# Swapping side chains on a nanobody against a DUF3168 protein

The target is a DUF3168 domain-containing protein from Hyphomicrobiales.

Target sequence: MSSDPSLALQAAFLHAIVDGAPAVAGRVYDTPPASAVFPYVTIGEIQVNADLADCYGGSESFVDVHVWSRAVGFPEAKRIADGIRDALHDVELTLEDHSLGLLHFRDARTLRDPDGVTNHIAMTFRALTQPA

Starting nanobody, numbered sequentially rather than by an antibody scheme: QVQLVESGGGLVQAEGSLRLSCLVSGDIFDEASLGWYRQAPGKQREFVARITDFGSIRYADSVRGRFTISKDNSKKTLYLQMGSLQPEDTAVYYCRLSYERVYWGQGTQVTVSS

Every structure and binding outcome described here is computed, not measured.

## Variant 1: T52S, R58Q, S98R

In the starting binder, T52 rests against target H89, R58 hydrogen-bonds to the backbone of target D86, and S98 bonds to target D90 and H104. Together, the swaps are predicted to diminish binding sharply. The model finds no reliable placement for the nanobody. Arginine may be too large for the serine's site, though any of the three could be responsible.

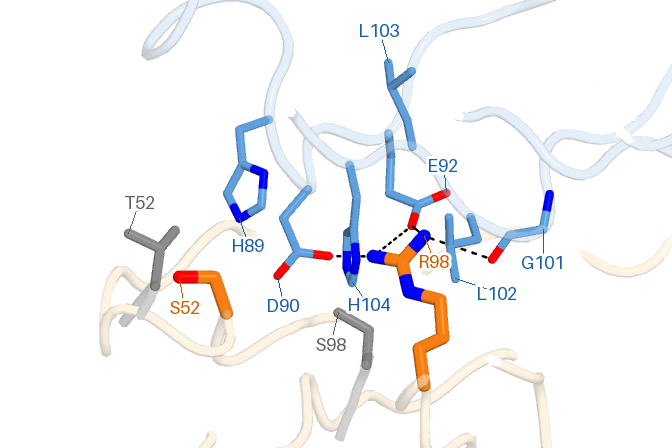
S98R and T52S near target H89, D90 and H104, with old side chains gray, new ones orange and target residues blue. The close-ups each come from a single predicted structure, whose polar contacts are dashed; a bond that most other predictions lack is treated as absent in the text.

## Variant 2: T52V, D53E, Y99Q

Binder T52 and D53 both meet target H89, the latter by a hydrogen bond, while Y99 bonds through its backbone to target H104. Predicted binding is essentially unchanged, so the start remains the incumbent. All three contacts survive, as one might expect of conservative swaps and a bond made by backbone. Elsewhere, binder F54 loses target F105, and binder S56 loses target D86.

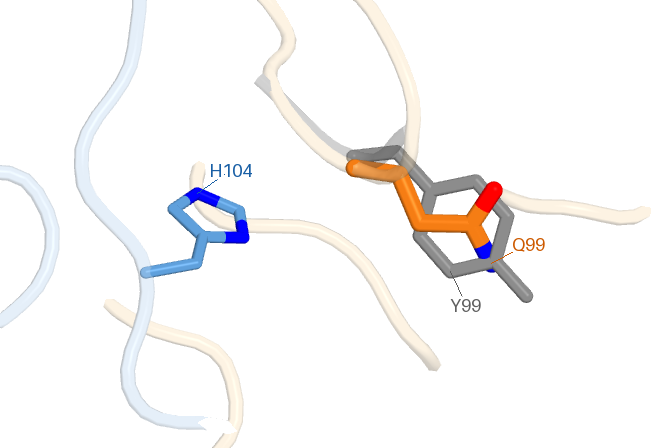
Y99Q beside target H104.

## Variant 3: R58L, Y99R, R101V

Binder R58 and Y99 bond to target D86 and H104 respectively, and R101 forms a salt bridge with target D51. The predicted effect is strongly negative. No dependable complex emerges, perhaps because leucine and valine cannot replace the arginines' polar contacts.

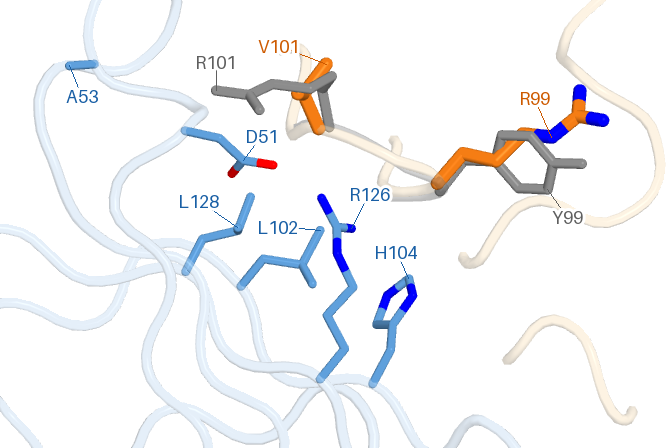
R101V and Y99R near target D51, L102 and H104.

## Variant 4: D53E, F54W, Y99Q

Binder D53 bonds to target H89, the Y99 backbone bonds to target H104, and F54 lies against target R85, H89 and F105. This combination is predicted to boost binding and becomes the incumbent.

E53 and Q99 keep their predecessors' bonds, and W54 covers target R85 and H89. Binder R50 trades its salt bridge and backbone bond with target D90 for a bond to the target H89 backbone, while binder R58 gains target V91. Tryptophan's broader ring may help, but it arrives with two other changes.

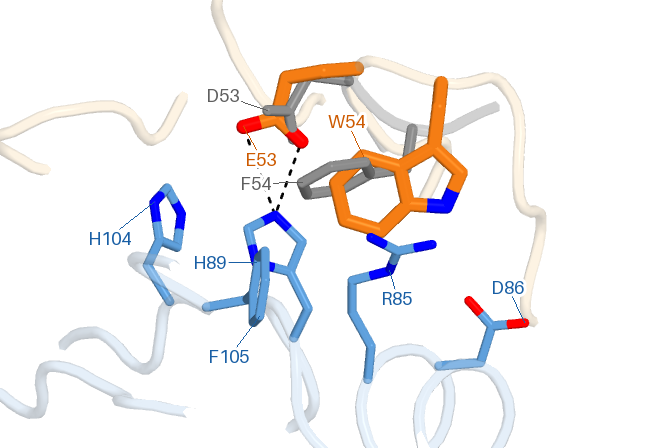
F54W and D53E near target R85, H89 and F105.

## Variant 5: S33T

Binder S33 sits against target D90 and hydrogen-bonds to it. With threonine, the nanobody is less likely to bind, by the model. T33 still touches D90 but bonds to target H89 instead, and binder E53 loses its own bond to that histidine. One extra methyl group seems enough to disturb this polar network.

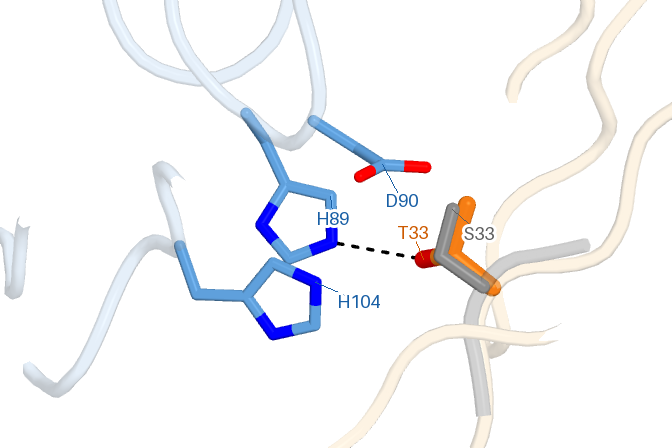
S33T near target H89, D90 and H104.

## Variant 6: L34F, E53G, S56Y

Binder L34 only grazes target D90, whereas E53 and S56 bond to target H89 and D86 respectively. The swaps are predicted to diminish binding greatly. F34 and G53 make no lasting target contact, and Y56 leans on D86 without bonding. Losing both hydrogen bonds is a plausible cause.

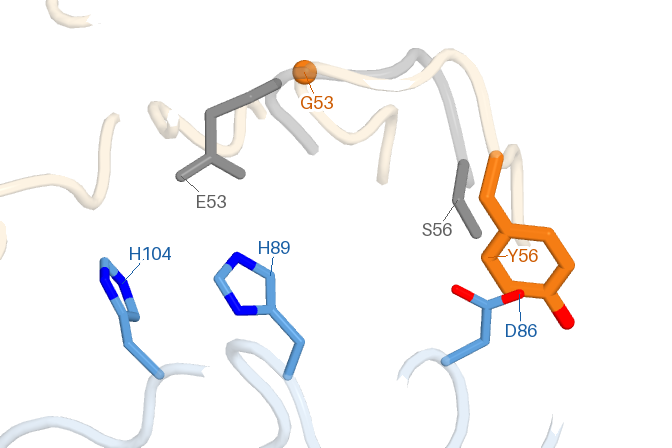
S56Y and E53G near target D86 and H89.

## Variant 7: S33N, E53H, R101V

In the incumbent, S33 bonds to target D90, E53 bonds to target H89, and R101 just brushes target L102. By the model, this variant is far less likely to bind. Its position on the target is uncertain, so no new contacts are available to explain why.

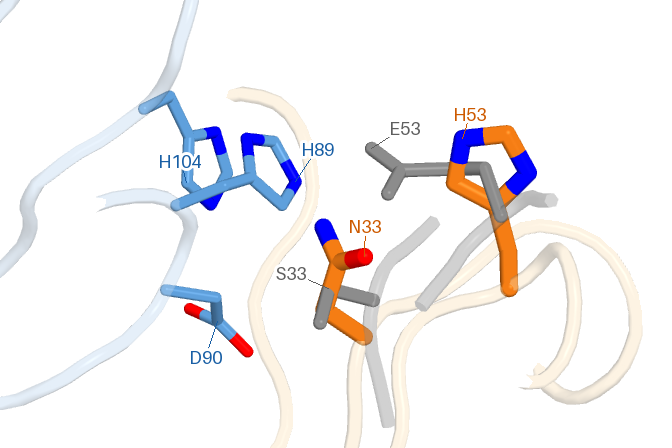
S33N and E53H near target H89, D90 and H104.

## Variant 8: S33N, E53M, S98R

Binder S33 and S98 both bond to target D90, S98 also reaches target H104, and E53 holds target H89. The predicted effect is large and negative, with no convincing binding arrangement. Longer side chains may crowd the aspartate where two small hydroxyls fit.

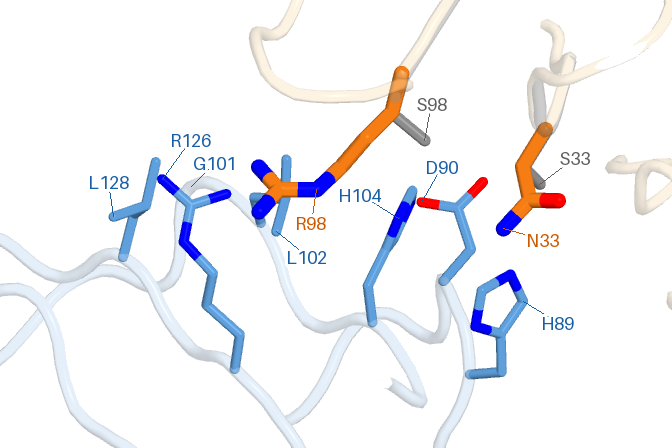
S98R and S33N, overlaid on the incumbent's pose, near target H89, D90 and H104.

## Variant 9: W54K

Binder W54 lies across target R85 and H89. Lysine here is predicted to diminish binding severely. K54 puts a positive charge near the positive R85, and binder S56 loses its bond to target D86. Repulsion and the loss of a flat packing surface probably both contribute.

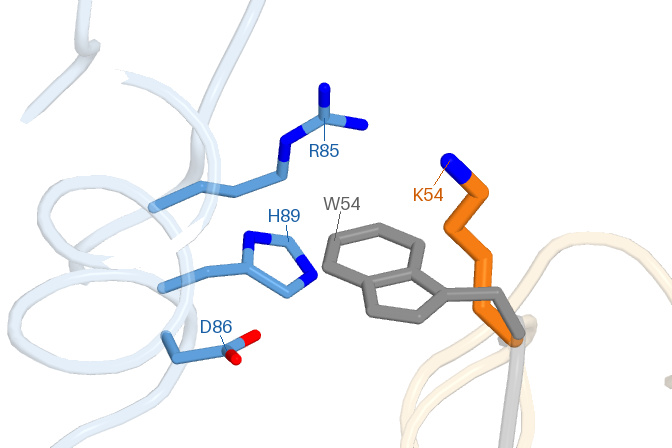
W54K near target R85, D86 and H89.

## Variant 10: E53I

Binder E53 hydrogen-bonds to target H89. This swap alone makes the nanobody much less likely to bind, by the model. Isoleucine finds no stable partner on the target, and the other contacts hold. That suggests the carboxylate's bond to the histidine matters in its own right.

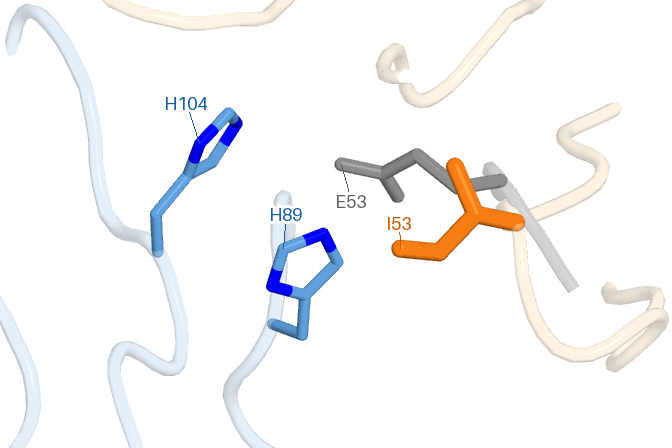
E53I near target H89 and H104.

## Variant 11: T52V

Binder T52 touches target H89 without hydrogen-bonding to it. The predicted effect is positive, and V52 joins the incumbent.

Valine keeps the contact, with a methyl in place of the hydroxyl, which may suit packing against the ring. Binder R50 returns its bond to the target D90 backbone, while binder S56 and R58 lose target D86 and V91 respectively. This design differs from the neutral variant 2 only by W54, which supports tryptophan over phenylalanine in this setting.

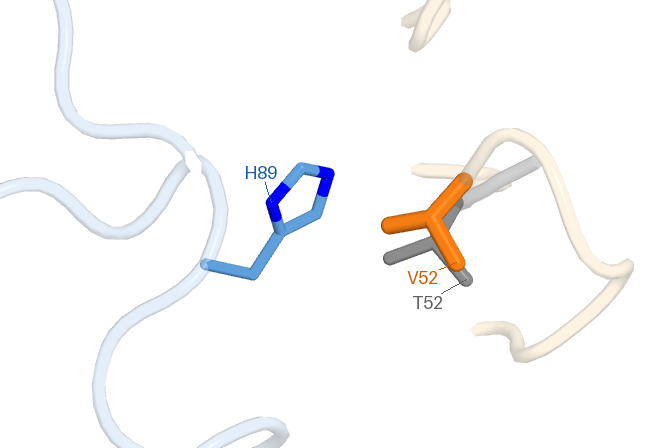
T52V beside target H89.

## Variant 12: E53S, W54F, Q99Y

Binder E53 bonds to target H89, W54 now spans target R85, H89 and F105, and the Q99 backbone bonds to target H104. The model makes this variant far less likely to bind. Y99 preserves the backbone bond, but S53 loses steady contact and F54 misses F105. Serine is probably too short to reach the histidine, and the smaller ring may add to the cost.

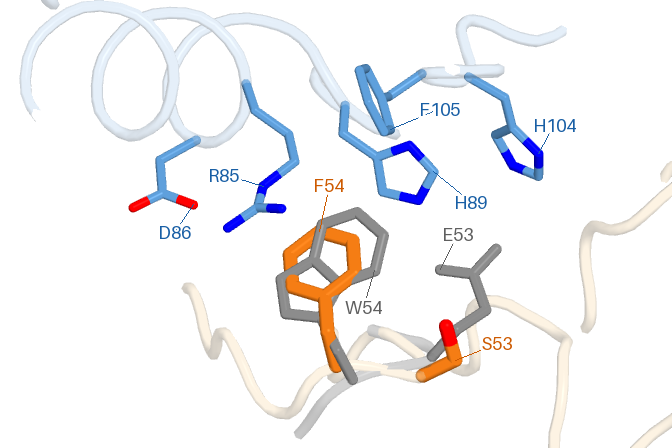
W54F and E53S near target R85, H89 and F105.

## Variant 13: D30S, R50H, S56N

Binder D30 and S56 have no consistent target contact, while R50 rests on target D90 and bonds to its backbone. These swaps are predicted to boost binding, and all three enter the incumbent.

H50 touches and hydrogen-bonds to D90, and binder R58 picks up the bond to that residue's backbone. N56 skims target R85 and D86, and S30 still has no regular partner. A fuller network around target D90 could explain the gain, although no swap is tested alone.

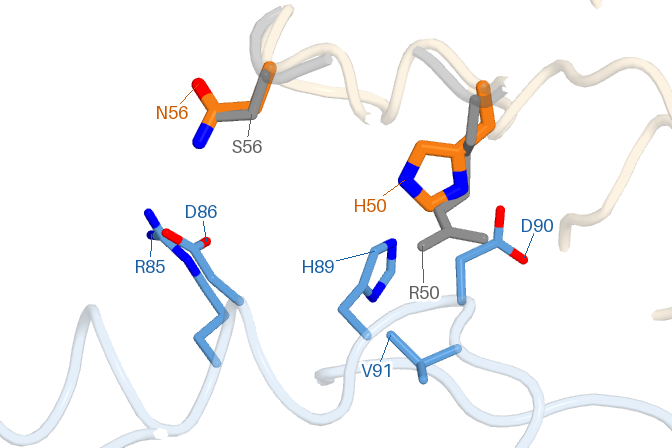
R50H and S56N near target R85, D86 and D90.

## Variant 14: N56A, S98A, R101Y

Binder S98 bonds to target D90 and H104. N56 lightly touches target R85 and D86, as R101 does target A53 and L102. The predicted effect is negative.

Y101 settles against target A53 and L128, but A56 loses contact and A98 cannot make the serine's bonds. Binder Y37, R58 and Q99 also lose hydrogen bonds. The added packing apparently fails to repay those losses.

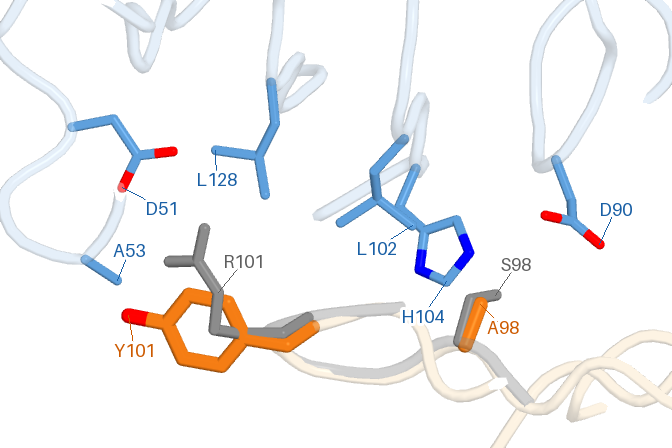
R101Y and S98A near target A53, D90, H104 and L128.

## Variant 15: S33Q, V52I, E53P

Binder S33 bonds to target D90, while V52 and E53 engage target H89. The trio is predicted to diminish binding steeply, and the model settles on no trustworthy complex. Proline removes the carboxylate and may distort the loop, while the two larger side chains may add crowding.

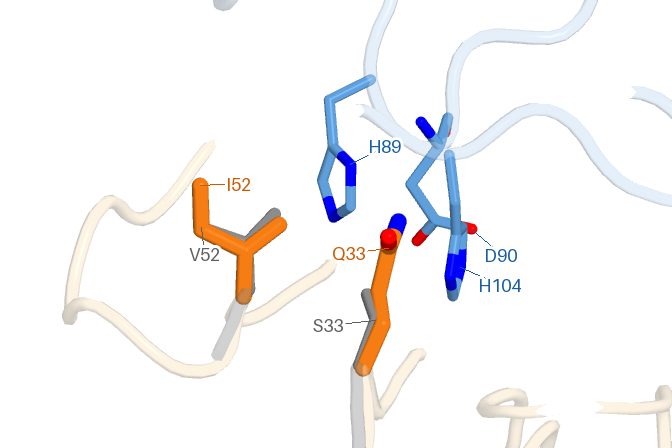
S33Q and V52I, overlaid on the incumbent's pose, near target H89, D90 and H104.

## What this target wants

The best design is variant 13, carrying D30S, R50H, T52V, D53E, F54W, S56N and Y99Q. By the model, it is far more likely to bind than the start, and its interface is confidently predicted.

Final sequence: QVQLVESGGGLVQAEGSLRLSCLVSGDIFSEASLGWYRQAPGKQREFVAHIVEWGNIRYADSVRGRFTISKDNSKKTLYLQMGSLQPEDTAVYYCRLSQERVYWGQGTQVTVSS

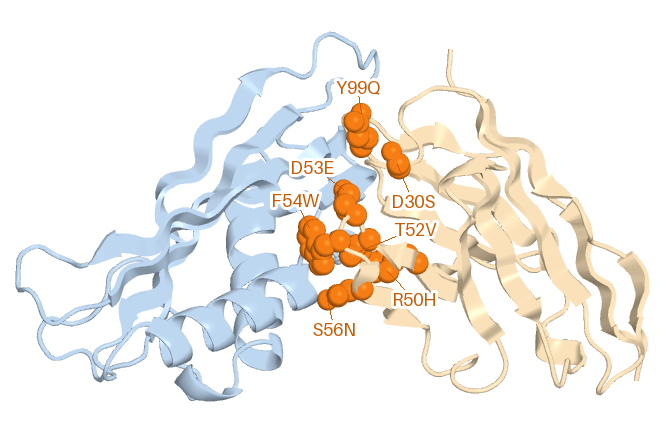
The final complex, with the target pale blue, the binder pale orange and side chains that differ from the start as orange spheres.

The predictions favor a binder built around target H89 and D90. Against the histidine, they prefer valine at binder position 52, an acidic side chain at 53, and a broad aromatic ring at 54 that also covers target R85 and F105. Around the aspartate, they favor small hydroxyls at binder 33 and 98, alongside hydrogen bonds from H50 and R58 and a salt bridge from R96.

The modelled interface also pairs binder E100 with target R106 and R126, binder Y37 with target E92, and binder V102 with target L102, though no swap tests these. Binder position 99 bonds through its backbone and accepts tyrosine or glutamine.

The predictions argue against removing the binder's acid at 53, placing lysine at 54, or enlarging S33. Replacing S98 also looks unfavorable, though that evidence comes only from combined swaps.